Designing a nanobody against bacterial acylphosphatase

The target is a bacterial acylphosphatase: MKSLPDQHQLETLTVLVEGRVQGVGFRAATVRQAHQLKLGGWVRNLPDGRVEALIQGEHAAIDRMLSWLLQGPPAARVTGVTHTETPTERHYDRFEQI

The starting binder is a 124-residue nanobody: DVQLVESGGGLVQPGGSLRLSCAASGFTIYDATMSWFRQAPGKEREFIGAIAAGRDSIYYAVSEKGRFTISRDNSKNTLYLQMNSLRPEDTAVYYCAASNSNKVSRVPEPYDYWGQGTLVTVSS

Predicted starting complex, target first:
Amino acid sequence: MKSLPDQHQLETLTVLVEGRVQGVGFRAATVRQAHQLKLGGWVRNLPDGRVEALIQGEHAAIDRMLSWLLQGPPAARVTGVTHTETPTERHYDRFEQI
Amino acid sequence: DVQLVESGGGLVQPGGSLRLSCAASGFTIYDATMSWFRQAPGKEREFIGAIAAGRDSIYYAVSEKGRFTISRDNSKNTLYLQMNSLRPEDTAVYYCAASNSNKVSRVPEPYDYWGQGTLVTVSS
Repeated sequence: MKSLPDQHQLETLTVLVEGRVQGVGFRAATVRQAHQLKLGGWVRNLPDGRVEALIQGEHAAIDRMLSWLLQGPPAARVTGVTHTETPTERHYDRFEQI
Repeated sequence: DVQLVESGGGLVQPGGSLRLSCAASGFTIYDATMSWFRQAPGKEREFIGAIAAGRDSIYYAVSEKGRFTISRDNSKNTLYLQMNSLRPEDTAVYYCAASNSNKVSRVPEPYDYWGQGTLVTVSS
């Protein structure tokens, strides 16, 4: 029997990524990784040089995404990743650059 | 009083395995960001991986080809590093570090508490 996911199995986090992370293909790579992990949300550059993402999905997929974000694409030099639980009623079916 | 004590280091032949422990006291490790670093002679401290405060997520910043595994036992207030397929290049002092923030950092500066380290020597 396969049940539908319920609301408390989906998590939503806001993530801040620090380092040399803009101008290195970070956002495009994040979108590709999110698609492979079946995560919803978005990624954007912040004016202060950080990258911000909202990621929504199953606990295990989010964990894999967090680990990937600390690595980043080859041209990036990530120094730190911070996450905050961000409860929301909105469901993100897609993951996009904004 | 916060204390981190690493143990489990020693001399091991190439290809061998070791499990390092970091026993924490004075705080609950689930509430802290816990990290492993290592420092080989003449080199800077190198990030191995971390578990962020309040979450079971494990971050690995270095591709160790799946040789290293980090785990946390909250009931024993202990962080572990399982190292397999050890090579001479893994010879280093291994450090446990802690921070009261939820930021996982690949650099040592944000971590306020450090153990004294445990020496791992990989040699034939």

The site spans a target helix bearing Asp63, Leu66, Ser67 and Leu70, a strand running from Thr79 through His83, and nearby Glu11. The binder's CDR2 loop lies mainly against the helix, while CDR3 pairs with the strand through backbone hydrogen bonds. Residues are numbered sequentially along each chain, not by an antibody scheme. Every structure and outcome described here is a model's prediction, not an experimental result.

Step 1 makes the edit Tyr59→Asp in CDR2. Modelled in complex with the target, the variant is seemingly a weaker binder than the starting design, which remains the current lead. Tyrosine rests against target Leu66, Ser67 and Leu70. Aspartate keeps only Leu70 of these and adds a hydrogen bond to target Gln71, probably a poor trade for the ring's broad cover of the helix.

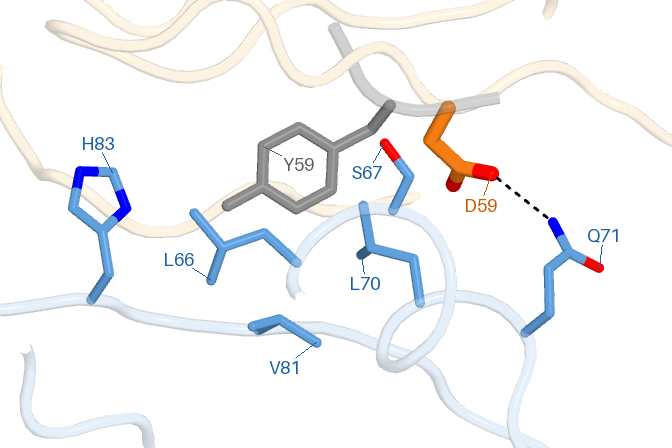
Tyr59→Asp near target Leu66, Ser67, Leu70 and Gln71, with the old side chain gray, the new one orange and target residues blue. Throughout, dashed lines are the polar contacts of just the one model drawn; the text counts only contacts that most of the models share.

Step 2 combines Ile58→Thr in CDR2 with Lys103→Thr in CDR3. The predicted effect on binding is an improvement, and both are kept. Ile58 only grazes target Ser67, whereas Thr58 hydrogen-bonds to it through the backbone. Position 103 exchanges a salt bridge with target Glu18 for a hydrogen bond to target Thr82, and binder Asn102 settles against target His83. Either edit could be responsible.

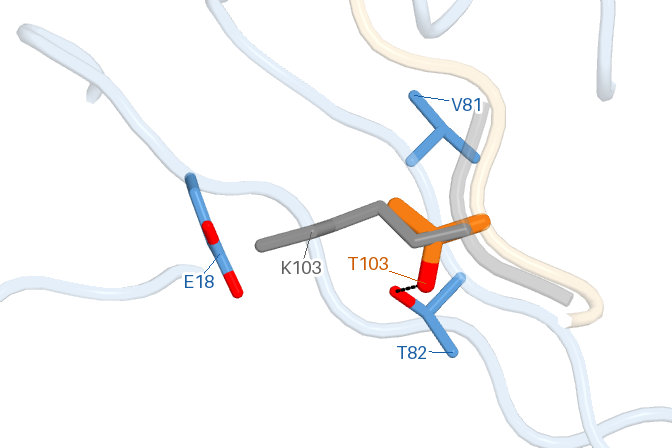
Lys103→Thr with target Glu18, Val81 and Thr82.

If Ser57→Ala is applied in step 3, binding is predicted to go up, so the edit joins the current lead. This CDR2 serine hydrogen-bonds to target Asp63. Alanine gives up the bond but stays against Asp63 and also meets target Leu66, suggesting that a small nonpolar group suits this spot better than a hydroxyl.

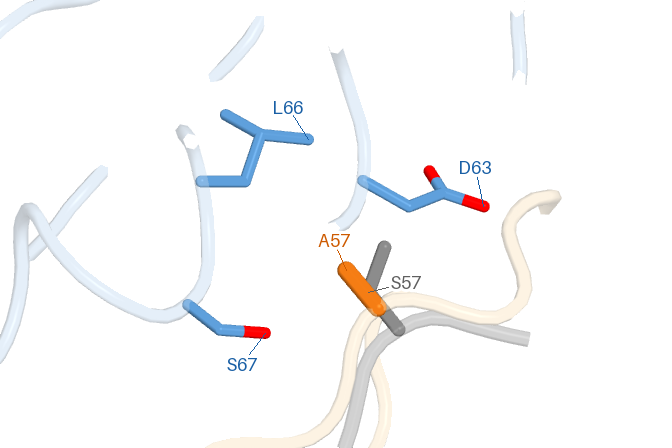
Ser57→Ala with target Asp63, Leu66 and Ser67.

Step 4 tries Arg55→Tyr in CDR2. The modelled variant appears to bind more weakly than the current lead and is dropped. Arginine forms salt bridges with target Glu11, Asp63 and Glu85. Tyrosine hydrogen-bonds to Glu11 and lies against more of the helix, but its neutral ring apparently cannot replace a positive charge in this acidic patch.

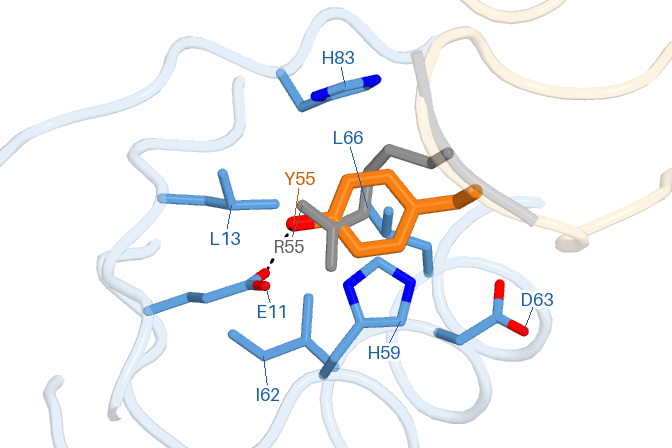
Arg55→Tyr among target Glu11, Leu13, His59, Asp63 and His83.

In step 5, the computed effect of Arg106→Val on binding is an improvement, and the edit is carried forward. This CDR3 arginine hydrogen-bonds to the backbone of target Leu70 and Val78. Valine loses those bonds but still touches target Leu70 and Thr79 and keeps the backbone pairing with Thr79, while binder Tyr59 gains contact with target Val81. A compact, beta-branched residue may hold the strand conformation more readily than flexible arginine.

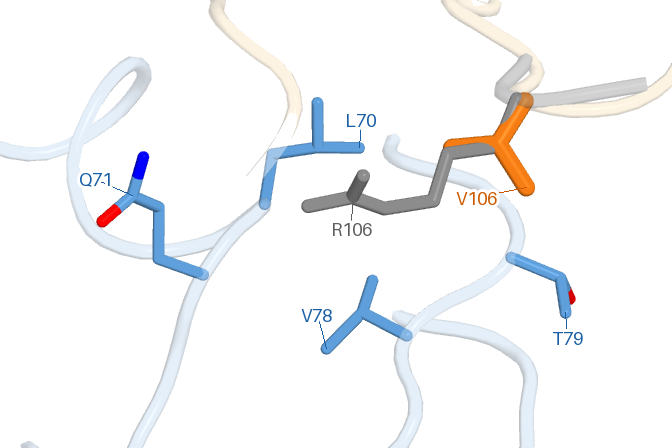
Arg106→Val with target Leu70, Val78 and Thr79.

With Asn102→Gly and Val106→Arg in step 6, binding is expected to fall sharply, and neither CDR3 edit is kept. Glycine bonds to target His83 through its backbone but has no side chain to lay against it as asparagine does. Arginine undoes the previous step, and binder Tyr59 loses target Val81. Glycine may add to the cost by loosening the loop, though it is not tested alone.

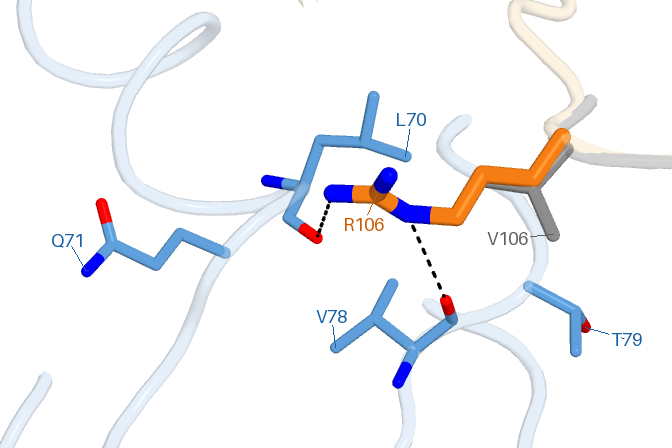
Val106→Arg with target Leu70, Val78 and Thr79.

Step 7 returns to Arg55→Tyr, now with Val106 in the binder. This variant is modelled as a much weaker binder and is discarded. Hydrogen bonds to target Glu11 and His59 stand in for the salt bridges, and the pose shifts. Binder Ala57 leaves target Asp63 and Leu66, and binder Thr58 loses its bond to target Ser67, so arginine may help position the whole loop.

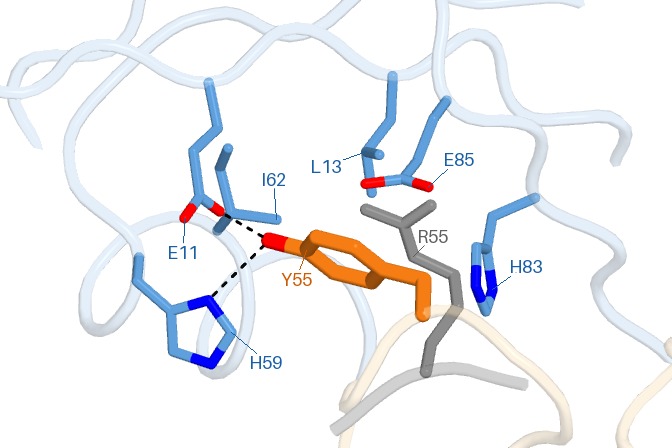
Arg55→Tyr near target Glu11, His59, His83 and Glu85, with the old binder laid onto the new pose.

For Val106→Thr in step 8, the predicted effect on binding is neutral, and the current lead keeps valine. Threonine preserves the contacts with target Leu70 and Thr79 and adds a hydrogen bond to the backbone of target Val78. The small, branched shape common to both residues seems to matter more than that bond.

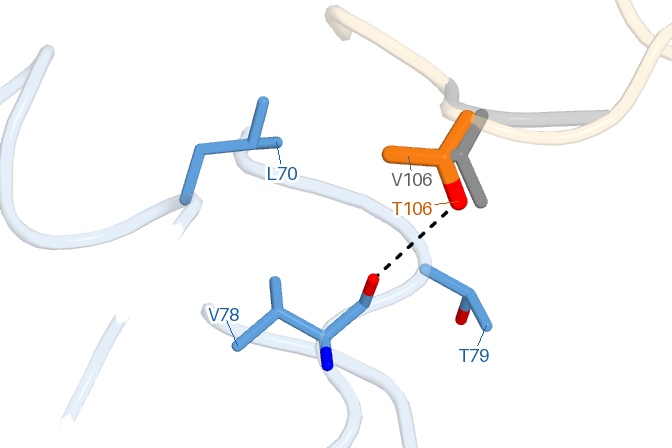
Val106→Thr with target Leu70, Val78 and Thr79.

If Arg55→Asn is applied in step 9, predicted binding drops steeply, so arginine stays. The short, neutral amide hydrogen-bonds to target His83 but does not engage target Glu11, Asp63 or Glu85. Binder Ala57 and Thr58 again lose their hold on the helix. Polarity alone appears insufficient without arginine's reach and charge.

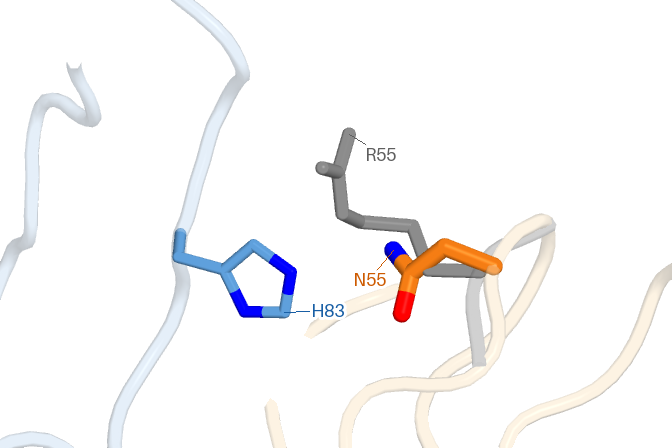
Arg55→Asn beside target His83, with the old binder superimposed on the new pose.

Step 10 makes Val104→Tyr in CDR3. In the modelled complex it is seemingly a far weaker binder, and the edit is set aside. Valine touches target Leu70 and pairs backbones with target Val81. Tyrosine does the same and also hydrogen-bonds to the helix backbone, but binder Tyr59 loses target Leu66 and Ser67, and binder Phe47 loses target Leu70. The ring probably crowds its own neighbours.

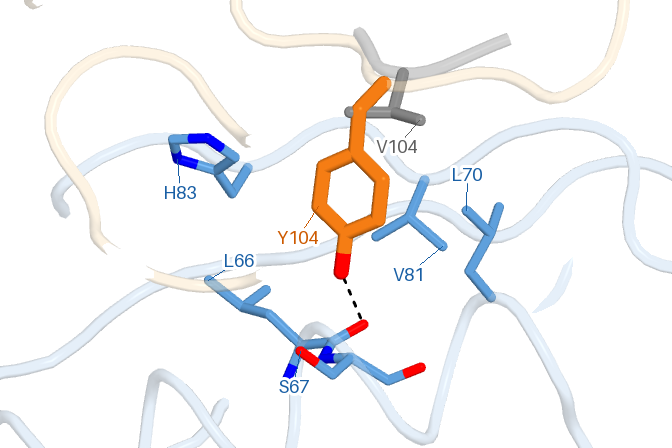
Val104→Tyr with target Leu66, Ser67, Leu70 and Val81.

In step 11, the computed effect of Val104→Phe on binding is a reduction, so valine remains. Phenylalanine extends the side-chain contact from target Leu70 to Leu66 and Val81, yet binder Phe47 and Tyr59 suffer the same losses as before. Since this happens without the hydroxyl, bulk is the likely cause.

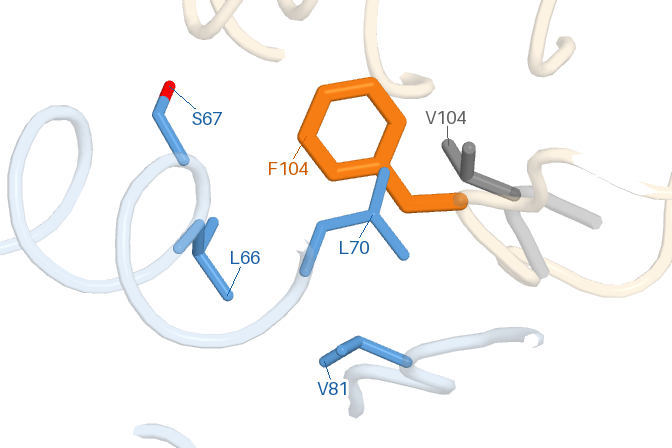
Val104→Phe with target Leu66, Ser67, Leu70 and Val81.

When step 12 applies Tyr59→Trp and Asn102→Met, binding is predicted to go down, and both are dropped. Tryptophan stays on target Leu70 but leaves Leu66, Ser67 and Val81 for Gln71, Val78 and Thr79. Methionine, like asparagine, rests against target His83. The relocated ring is a plausible cause, but the pair does not separate the two effects.

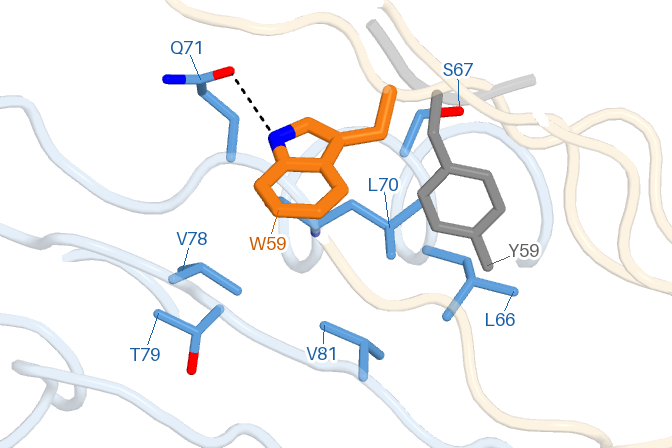
Tyr59→Trp among target Leu66, Leu70, Gln71, Val78 and Thr79.

Step 13 pairs Ser101→Thr with Tyr111→Trp, both in CDR3. The modelled variant is seemingly a stronger binder and becomes the current lead. Neither position touches the target consistently, before or after. Binder Arg55 now leans on target His59 instead of hydrogen-bonding to it, and loses contact with target His83. These contacts do not explain the gain.

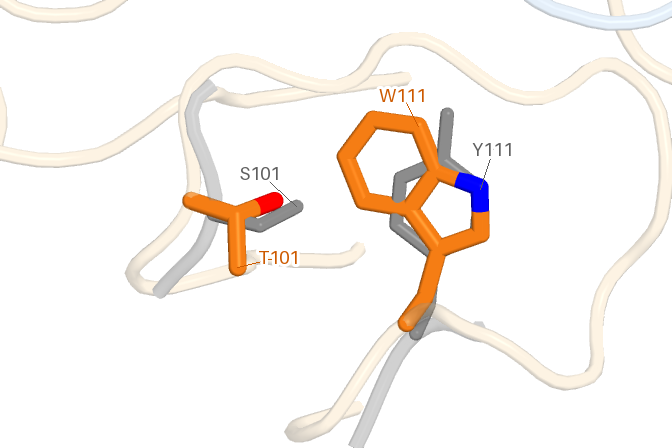
Ser101→Thr and Tyr111→Trp, with no target residue near enough to draw.

The predicted effect on binding of Asp56→Ser with Tyr59→Glu, in step 14, is a large reduction, and neither is retained. Binder position 56 only skims the target with either residue. Glutamate forfeits tyrosine's contacts with target Leu66, Ser67, Leu70 and Val81 and brings a negative charge close to target Asp63. Lost packing and repulsion may both contribute, though neither edit is tested alone.

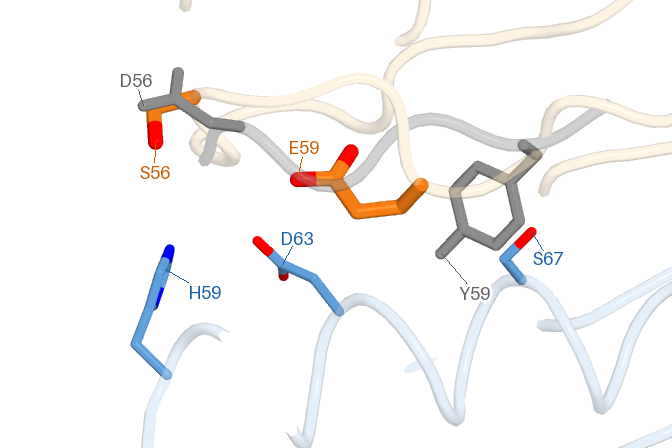
Tyr59→Glu and Asp56→Ser near target His59, Asp63 and Ser67, with the old binder laid onto the new pose.

If Ala52→Val and Arg55→Glu are applied in step 15, binding is expected to fall a long way, leaving the current lead unchanged. Valine makes fuller contact with target His83 than alanine does. Glutamate also meets His83, but the salt bridges vanish and its charge sits near target Glu85. The result fits the other replacements of Arg55, although valine's share is unknown.

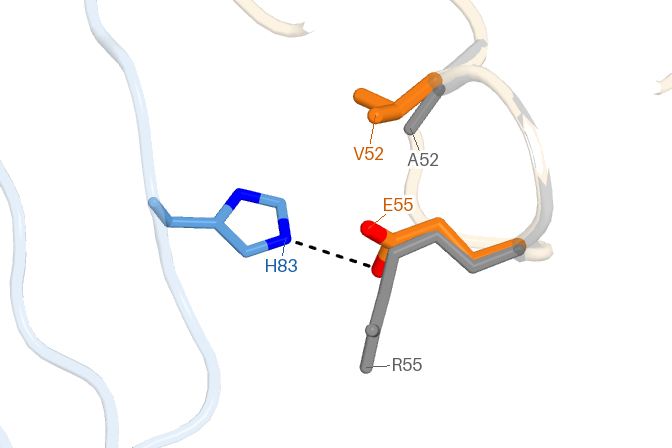
Arg55→Glu and Ala52→Val beside target His83, with the old binder superimposed on the new pose.

Step 16 combines Tyr59→Val with Val104→Trp. The variant is modelled as a much weaker binder and is not kept. Of tyrosine's partners, Val59 retains only target Leu70, while Trp104 reaches nothing beyond what valine already does. Binder Phe47 also loses Leu70. A large ring on CDR3 apparently cannot substitute for the one removed from CDR2.

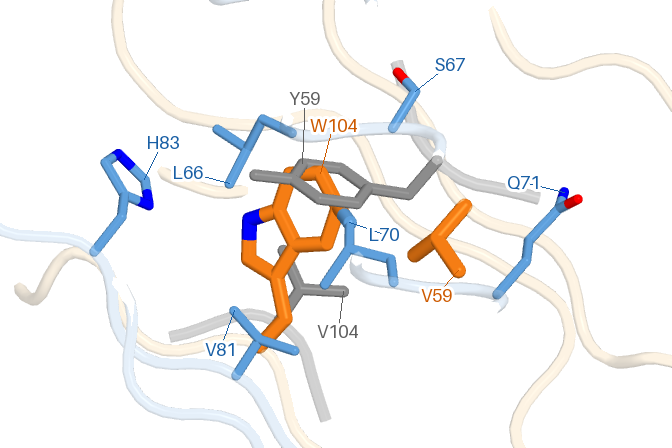
Val104→Trp and Tyr59→Val with target Leu66, Ser67, Leu70 and Val81.

In step 17, the computed effect of Ala57→His on binding is a reduction, so alanine stays. Histidine keeps the contacts with target Asp63 and Leu66 and adds hydrogen bonds to target Ser67 and the Asp63 backbone. However, binder Thr58 loses its own bond to Ser67, and binder Tyr59 parts from target Val81. The larger side chain seems to gain its bonds at its neighbours' expense.

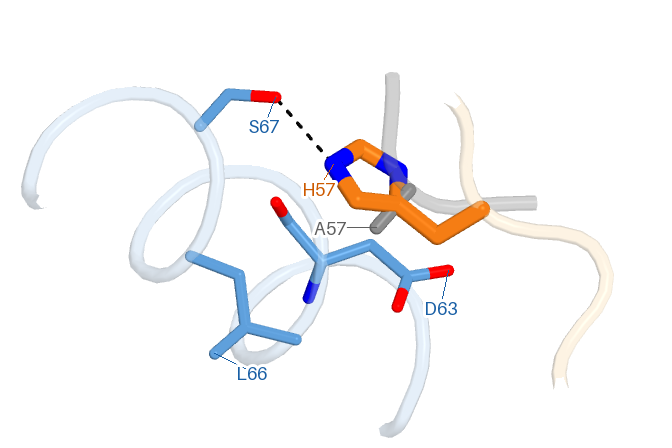
Ala57→His with target Asp63, Leu66 and Ser67.

The best design is the one from step 13, carrying Ser57→Ala, Ile58→Thr, Ser101→Thr, Lys103→Thr, Arg106→Val and Tyr111→Trp. It is predicted to bind far better than the start, and its interface is modelled with confidence.

Its sequence is: DVQLVESGGGLVQPGGSLRLSCAASGFTIYDATMSWFRQAPGKEREFIGAIAAGRDATYYAVSEKGRFTISRDNSKNTLYLQMNSLRPEDTAVYYCAASNTNTVSVVPEPWDYWGQGTLVTVSS

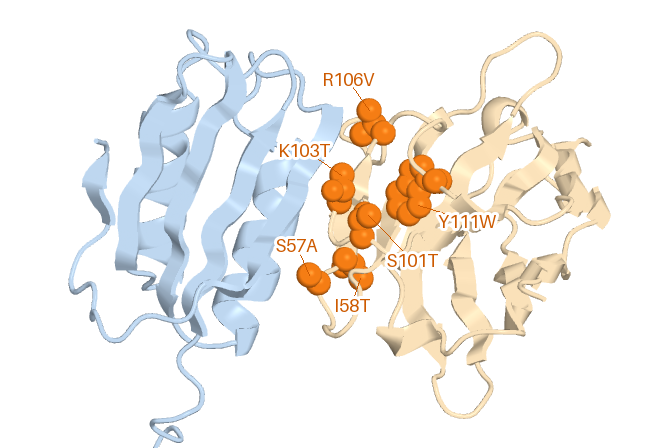
The final complex, with the target pale blue, the binder pale orange and side chains that differ from the start as orange spheres.

Against this target, the predictions favor a binder that holds the helix with CDR2 and pairs with the strand through CDR3. In CDR2, they favor a long, positive Arg55 for target Glu11 and Asp63, a small, nonpolar Ala57 against target Asp63 and Leu66, and Tyr59 spread across target Leu66, Ser67, Leu70 and Val81. The backbone of binder Thr58 bonds to target Ser67, while framework Phe47, Tyr60 and Val62 add support around target Leu70 and Gln71.

In CDR3, they favor modest side chains on a backbone bonded to target Thr79, Val81 and His83. That means valine at binder position 104 and valine or threonine at 106, with binder Asn102 and Thr103 meeting target His83 and Thr82. Binder Thr101 and Trp111 are favored as a pair, for reasons the contacts leave open.

The predictions argue against removing or reversing the charge at binder position 55, putting an acid at 59, or adding bulky rings at 57 or 104. An extra hydrogen bond is a poor guide here, since edits that gain one while disturbing neighbouring contacts repeatedly lower predicted binding.